An arginine on a helix of 3-dehydroquinate dehydratase from Enterobacteriaceae marks the site studied here, with a glutamate, a serine and several nonpolar residues nearby. The binder is an antibody Fv, numbered sequentially along each chain. All structures are predicted, and every outcome is computed from them rather than measured.

Target sequence: MTNAVTVKNITFQEGETLICVPLIGKTLDEILGNAHGLVDAGADIIEWRVDHFAQVREMAQVMAALAEIRGALKALPLLFTFRSKKEGGETELSDEAYFALNREAARSGLVDVIDIELFNDEAQIRALVDDAHAAGVKVIMSNHDFHKTPAQEDIIYRLRRMQDLGPICRRSR

Starting antibody: VH: QVQLVQSGAEVKKPGASVKVSCKAFGYTSTRVYFHWVRQAPGQGLEWVGWIIPGDGTTNYAQKFQGRVTMTRDTSISTAYMELSRLRSDDTAVYYCARNYKPDIGDHIWGQGTMVTVSS VL: DIQMTQSPSSVSASVGDRVTIACRASESAYVLVNWYQQRPGKAPQLLIYAAKKLESGVPSRFSGSGSGTDFTLTINSLQPEDFATYYCQQSYRSGPTFGGGTKLEIK

Modelled complex:
């Protein structure tokens, strides 16, 4: 399996470290097989790296998979992440498809957090943040250029204790 | 095990306000939506809005924007719905219901609160 | 908002019959549709969520199917306790809307 994913602490309590475990697979069967192994692993958050999903361009397939993944993970917090190819991910999407994917996932009520890459159109980012908040979904902002928008967006979470968790819970570009 | 108990029936005049409470008994996760749903006599179910008790975030149906306020008091595990400027067509049974966030089944409903608006 | 159109509005059936209730969404709700049972004077109770997943404690004679815009609740071999009103609900978007209901009556 791939290395650790970058974990953002969404709790403002200092010193608290969250264990985020990536969920990866090309097919729904692989994803569900991997998910079953994670339920007892002590993770605080499960990140579905949807960019690894072979059907990521098929919204109906993504939503059906998401419902099955939600069922397999039960109540475990779920972070929905499409990591674009420019940020080290597996799949390329048009800007329109990227925003549609994240918007539909946020609206679904099946995810707790979405990841938004900051190297995107600011008006579309704001609209997506509004959609997520309207659904009670939290937002993690990611990219290496945090200086441009942090004061006006959802809270940029400071990762606590990433070096303490090692490769399983840390993944940077 | 988890139970939602709502406040008693209310009779109100047009123009007044009503505040309905919904108290949770037993263990309840903070990762939930508390929905309010109403049902006019002989009619179907109509969603009014939800509140997330953990942070107080709300979302209201467009029809009720500006007239409904949903709040909670986490110290007593109670959610509230206040509807203002009441009209006769607000006469309904008002239910609270708890869904997990995310939806994994296990929906729990309160017993309902009859609100009657008449002159 | 996604409108849910439920049919039929009522059904008359006998114990032992098989009943099918349909629900159509005005736009795709994917698989995110719930089904509820409501007895007279009582609060609704969840039967099925995510189109086909049976709530704990619900008898296996209940089943759900569908995706996209067309959804079906099926009750096999009706029992006396199944005579009630049934509602579908889309759970995809905030503002989860209900169908108009189907009243299932004893013949």
């Amino acid at each position: 399996m791939t290395n650790a994913v970058t974990v953002k602490n969404i709790t403002f309590q200092e010193g608290e470290t969250l264990i985020c475990v990536p969920l990866i697979g090309k097919t729904l069967d692989e994803i569900l097989g991997n998910a079953h192994g994670l339920v007892d692993a002590g993770a605080d958050i499960i990140e579905w790296r949807v960019d690894h999903f072979a059907q990521v361009r098929e919204m109906a397939q993504v939503m059906a998979a998401l419902a099955e993944i939600r069922g397999a993970l039960k109540a475990l917090p779920l972070l929905f992440t499409f990591r674009s190819k420019k940020e080290g991910g597996e799949t390329e999407l048009s800007d329109e498809a990227y925003f549609a994917l994240n918007r539909e996932a946020a609206r679904s009520g099946l995810v707790d957090v979405i990841d938004i890459e900051l190297f995107n159109d600011e008006a579309q980012i704001r609209a997506l943040v509004d959609d997520a908040h309207a659904a009670g979904v939290k937002v993690i902002m990611s990219n290496h250029d945090f200086h441009k928008t942090p004061a006006q967006e959802d809270i940029i979470y400071r990762l606590r204790r990433m070096q303490d968790l090692g490769p399983i819970c840390r993944r940077s570009r | 095990q988890v139970q939602l108990v709502q406040s008693g029936a209310e009779v109100k005049k047009p123009g007044a306000s009503v505040k309905v409470s919904c108290k949770a008994f037993g263990y309840t996760s903070t990762r939930v939506y508390f929905h309010w749903v109403r049902q006019a006599p002989g009619q179907g179910l109509e969603w009014v809005g939800w509140i997330i008790p953990g942070d107080g975030t709300t979302n209201y149906a467009q029809k009720f924007q500006g007239r409904v306020t949903m709040t909670r008091d986490t110290s007593i595990s109670t959610a509230y719905m206040e509807l203002s400027r009441l009209r006769s067509d607000d006469t309904a049974v008002y239910y609270c219901a708890r869904n997990y966030k995310p939806d994994i089944g296990d929906h729990i409903w309160g017993q309902g609160t009859m609100v009657t608006v008449s002159s | 908002d996604i409108q849910m159109t439920q049919s039929p509005s009522s059904v008359s059936a006998s114990v032992g019959d098989r009943v099918t209730i349909a629900c159509r969404a005005s736009e795709s709700a994917y698989v995110l549709v719930n089904w509820y049972q409501q007895r007279p004077g009582k609060a609704p109770q969840l039967l099925i969520y995510a189109a086909k997943k049976l709530e704990s404690g619900v008898p296996s004679r209940f089943s759900g199917s569908g995706s996209g815009t067309d959804f079906t609740l099926t009750i096999n071999s009706l029992q006396p306790e199944d005579f009630a009103t049934y509602y579908c609900q889309q759970s995809y978007r905030s503002g989860p809307t209900f169908g108009g209901g189907t009243k299932l009556e004893i013949k």

At the start, light Tyr92 lies against that arginine, target Arg107, while heavy Tyr33, Trp50 and Asn59 gather around target Ala134 and Ala135. Each variant is compared with the parent sequence, meaning the best design so far.

What happens with light R93E in CDR-L3?

Prediction: The variant ranks far worse. Light Arg93 sits near the like-charged target Arg107, so glutamate looks attractive, yet no reliable pose emerges. Simple charge pairing does not explain this result, and arginine stays.

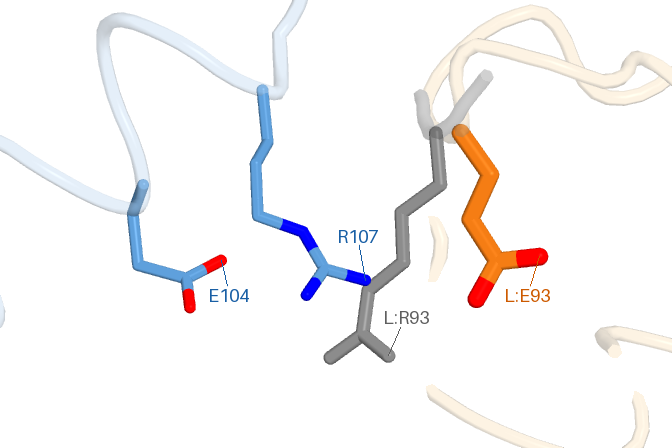
Light R93E near target Glu104 and Arg107, with the old side chain gray, the new one orange and target residues blue. Only one of the repeated predictions is pictured each time, with dashes for its possible hydrogen bonds; the discussion ignores those that don't recur across predictions.

How does heavy N59M in CDR-H2 fare?

Prediction: It is a poorer predicted binder and is set aside. Heavy Asn59 hydrogen-bonds to the backbone of target Ala134. Methionine has no amide to make that bond, which may be why the binding position becomes uncertain.

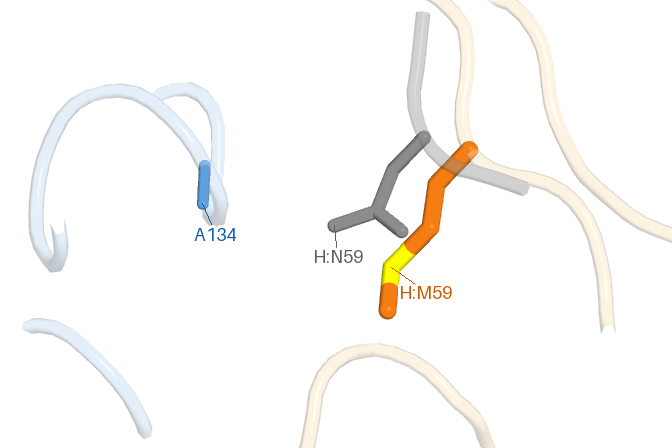
Heavy N59M beside target Ala134.

What does heavy W50S do in the same loop?

Prediction: It is expected to hurt badly, so tryptophan remains. Heavy Trp50 covers target Ala134 and Ala135, whereas the serine variant cannot be placed with confidence. Small alanines probably need a broad nonpolar partner to bury them.

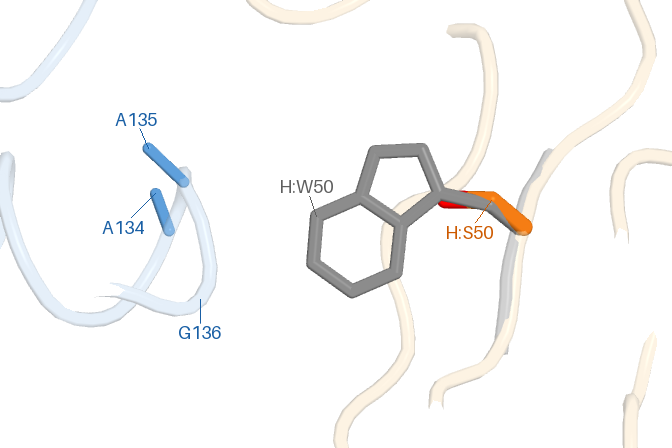
Heavy W50S, laid onto the earlier pose, with target Ala134, Ala135 and Gly136.

What if heavy Y33T in CDR-H1 is paired with light Y30V in CDR-L1?

Prediction: The pair ranks far worse and is dropped. Heavy Tyr33 hydrogen-bonds to the backbone of target Ala135, and light Tyr30 rests on target Met59, Ala60 and Met63. The shorter replacements may not reach these partners, but the variant has no dependable pose, and neither change can be blamed alone.

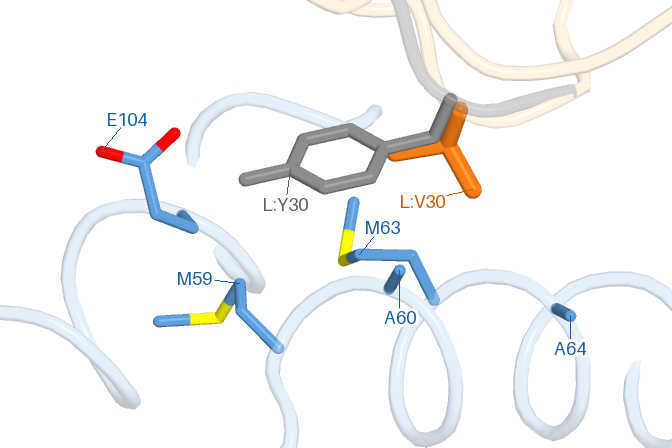
Light Y30V, laid onto the earlier pose, with target Met59, Ala60, Met63, Ala64 and Glu104.

How does light Y92W in CDR-L3 compare?

Prediction: It is predicted to bind much more weakly and is not kept. Light Tyr92 hydrogen-bonds to target Glu104 and fits against Glu104, Arg107 and Ser108. Tryptophan leaves the complex poorly defined, perhaps because its double ring is too bulky here.

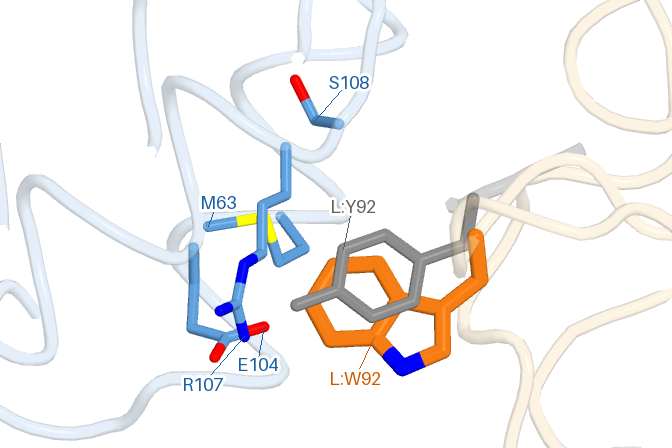
Light Y92W among target Met63, Glu104, Arg107 and Ser108.

What follows from light L32H in CDR-L1?

Prediction: This is a much poorer predicted binder, so leucine stays. Light Leu32 nestles against target Ser108 and Leu110. Histidine yields no convincing arrangement, plausibly because a polar ring suits the target leucine less well.

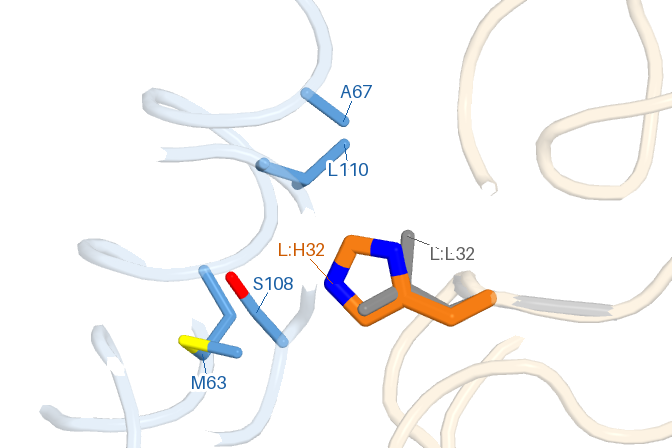
Light L32H, laid onto the earlier pose, with target Met63, Ala67, Ser108 and Leu110.

Where does light S91G in CDR-L3 rank?

Prediction: It ranks worse, leaving the parent sequence unchanged. Light Ser91 only grazes target Ser108, and the glycine variant has no trustworthy pose. Contacts explain little here, though glycine might loosen the loop.

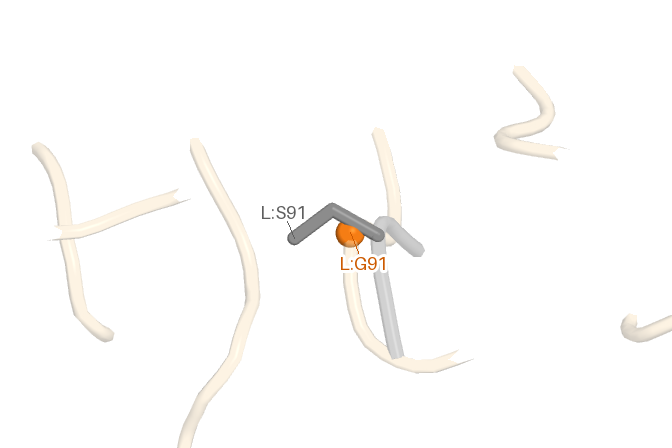
Light S91G, with no target residue close enough to draw.

What comes of heavy S29Y in CDR-H1 together with heavy K101H in CDR-H3?

Prediction: The variant is predicted to bind more tightly and becomes the parent sequence. Heavy Ser29 has no steady partner, while Tyr29 reaches target Asn9. Heavy Lys101 hydrogen-bonds to the backbone of target Gly136. Histidine instead bonds to target Lys8, Asp112 and the Gly109 backbone, and lies against Arg70, Gly109, Leu110 and Asp112. Heavy Pro102 loses its hold on target Leu110.

Histidine can both donate and accept hydrogen bonds, which may suit this patch of mixed charge, but the two changes are not tested separately.

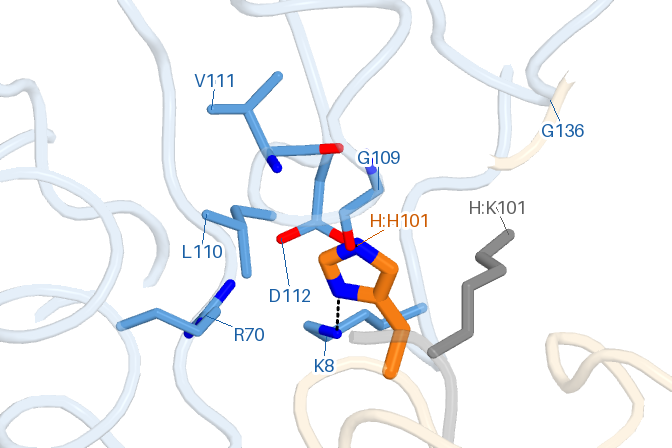
Heavy K101H among target Lys8, Arg70, Gly109, Leu110, Val111, Asp112 and Gly136.

What is the effect of light Y92F, which removes a hydroxyl from CDR-L3?

Prediction: It is expected to help greatly and is carried forward. The ring still lies on target Arg107 and Ser108 but gives up its hydrogen bond to target Glu104. Light Tyr30 now touches that glutamate and hydrogen-bonds to it. Removing the hydroxyl may free the glutamate for a better-placed partner.

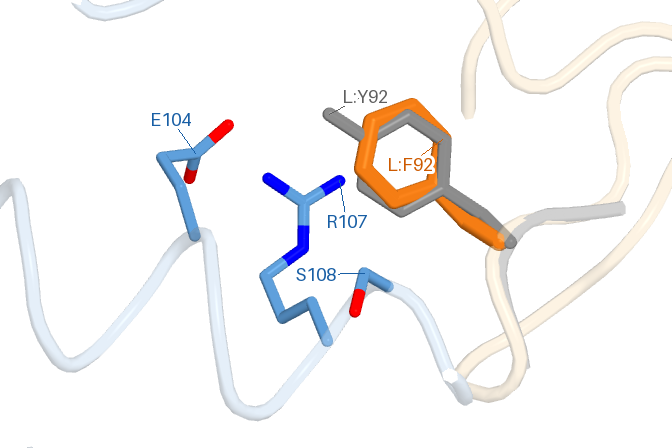
Light Y92F beside target Glu104, Arg107 and Ser108.

How do heavy P102Y in CDR-H3 and light F92Q perform together?

Prediction: They rank worse, and neither is kept. Heavy Pro102 only brushes target Arg70, while tyrosine leans on Arg70 and Leu110. Light Gln92 hydrogen-bonds to target Glu104 and Ser108 but lacks phenylalanine's packing against Arg107.

Elsewhere, heavy Tyr29 gains contact with target Asn9, heavy His101 loses its packing against target Arg70, and light Arg93 loses its backbone bond to target Arg107 and its contact with Ala135. The losses may outweigh the gains, though either change could be responsible.

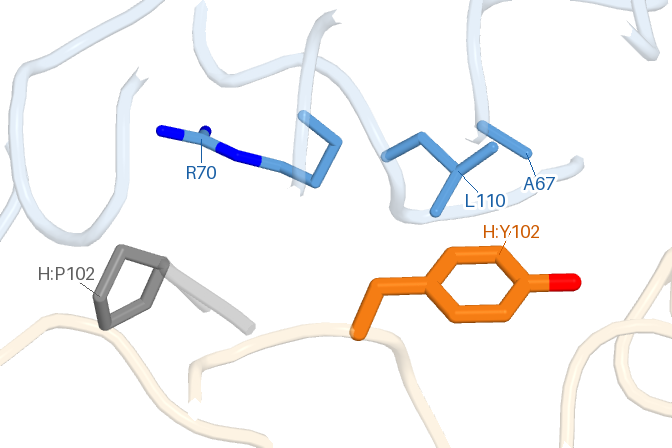
Heavy P102Y, with the old binder laid onto the new pose, near target Ala67, Arg70 and Leu110.

What does light R93W bring to CDR-L3?

Prediction: It is predicted to bind more weakly and is discarded. Light Arg93 now makes a backbone hydrogen bond with target Arg107 and touches Gly109 and Ala135. Tryptophan keeps the first two contacts and adds a bond to the Gly109 backbone, but leaves Ala135. Heavy Pro102 gains target Gly109, while heavy Tyr29 loses target Ala75 and heavy Trp50 loses target Ala134. The rigid ring may disturb neighboring packing.

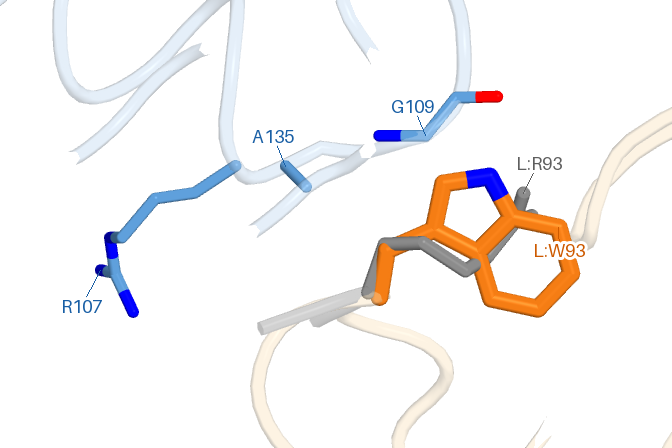
Light R93W with target Arg107, Gly109 and Ala135.

What about heavy R31K and light V31K, in the first CDR of each chain?

Prediction: Together they are expected to hurt severely, and both are dropped. Heavy Arg31 forms a salt bridge with target Asp112 and lies against Lys8 despite their like charges. Light Val31 touches target Ala64. Lysine might weaken the bridge or put charge on a nonpolar spot, but without a credible pose the cause stays open.

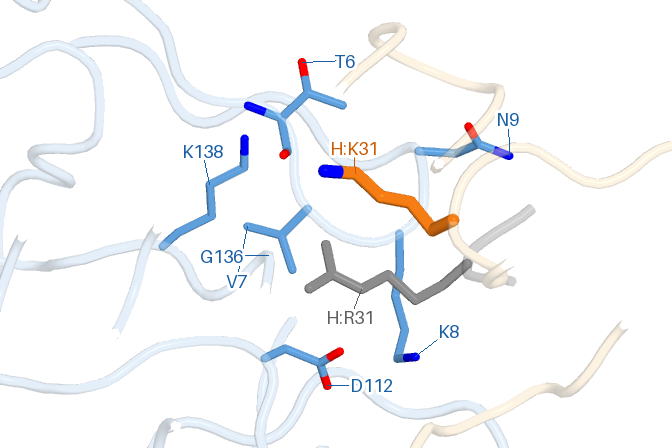
Heavy R31K, laid onto the earlier pose, with target residues including Lys8, Asn9 and Asp112.

How does light Y30F combine with light F92H?

Prediction: The result is a far poorer predicted binder, so the parent sequence stands. Light Phe30 covers target Met59, Ala60 and Met63 but loses tyrosine's bond and packing with Glu104. Light His92 bonds to that glutamate instead, giving up the packing against target Arg107 and Ser108. Heavy Trp50 also loses target Ala134. Undoing the division of labor between the two light-chain rings is a plausible cause, though their shares are unknown.

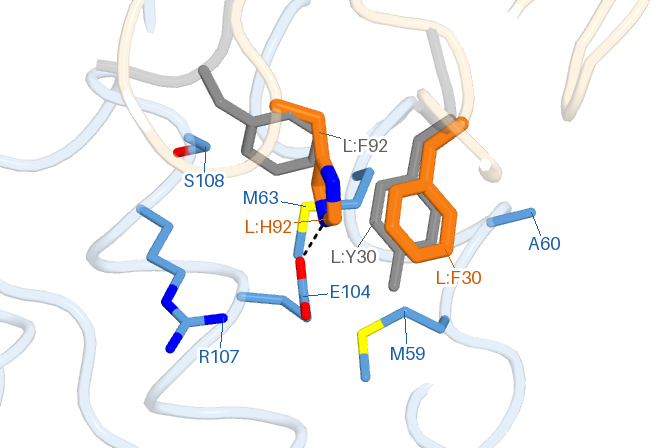
Light Y30F and F92H with target Met59, Ala60, Met63, Glu104, Arg107 and Ser108.

What happens with heavy N59P in CDR-H2?

Prediction: It ranks far worse, and asparagine stays. Proline loses the bond to the target Ala134 backbone and only skims Ala134 and Gly136. The pose shifts: heavy Tyr33 loses its bond to target Ala135, and heavy Trp50 and Tyr29 leave target Ala134 and Ala75, respectively. New contacts from heavy Arg31 to target Asn9 and heavy Asp103 to target Leu110 apparently do not compensate. Like methionine, proline suggests that the asparagine amide is an anchor.

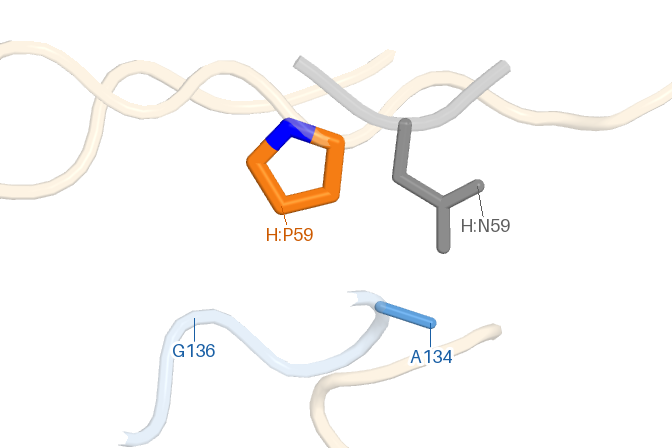
Heavy N59P near target Ala134 and Gly136.

How does heavy D103G in CDR-H3 turn out?

Prediction: It is a better predicted binder and is kept. Heavy Asp103 has no consistent target contact, and glycine lightly touches target Ala67, Arg70, Gly71 and Leu110. Light Arg93 gains a backbone bond with target Ser108, and light Ser94 gains a backbone bond and packing with target Arg107, while heavy Tyr29 loses target Ala75. Shedding the charge or freeing the backbone may let the antibody settle more closely.

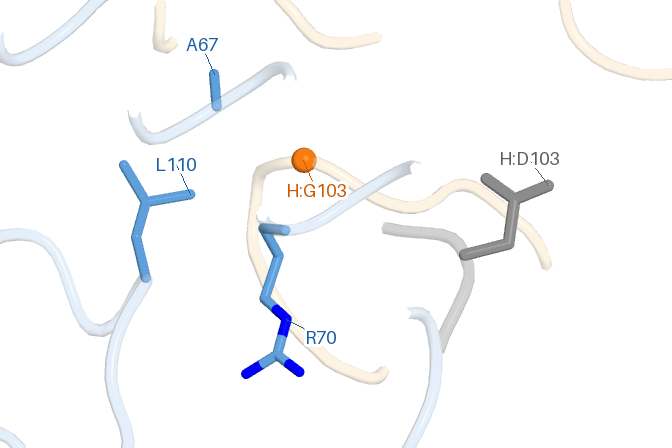
Heavy D103G, with the old binder laid onto the new pose, near target Ala67, Arg70, Gly71 and Leu110.

The best design overall carries heavy S29Y, K101H and D103G plus light Y92F. It ranks far better than the start, and its interface is predicted with confidence.

Final antibody: VH: QVQLVQSGAEVKKPGASVKVSCKAFGYTYTRVYFHWVRQAPGQGLEWVGWIIPGDGTTNYAQKFQGRVTMTRDTSISTAYMELSRLRSDDTAVYYCARNYHPGIGDHIWGQGTMVTVSS VL: DIQMTQSPSSVSASVGDRVTIACRASESAYVLVNWYQQRPGKAPQLLIYAAKKLESGVPSRFSGSGSGTDFTLTINSLQPEDFATYYCQQSFRSGPTFGGGTKLEIK

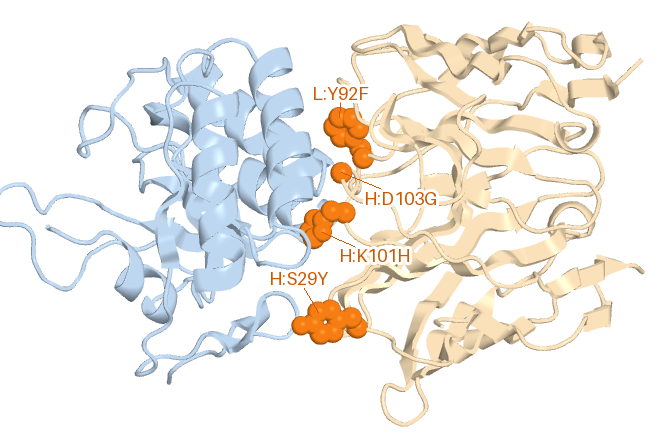
The final complex, with the target pale blue, the binder pale orange and changed side chains as orange spheres.

In the light chain, the predictions favor phenylalanine at 92 against target Arg107 and Ser108, tyrosine at 30 to span the target methionines and bond to Glu104, and leucine at 32 against target Leu110. Light Arg93 and Ser94 add backbone bonds.

In the heavy chain, they favor the broad ring of Trp50 over target Ala134 and Ala135, with heavy Asn59 and Tyr33 bonding to that backbone. The favored CDR-H3 has glycine at 103 and a histidine at 101, introduced together with heavy Tyr29, that bonds to target Arg70 and Asp112. Salt bridges join heavy Asp55 to target Lys138 and light Lys53 to target Glu68, though neither is tested.

The predictions argue against shrinking heavy Trp50 or light Ser91, removing the amide of heavy Asn59, placing a polar ring at light 32, enlarging the ring at light 92, or swapping light Arg93 for an acid or a bulky aromatic. They also caution against trading established packing for extra hydrogen bonds.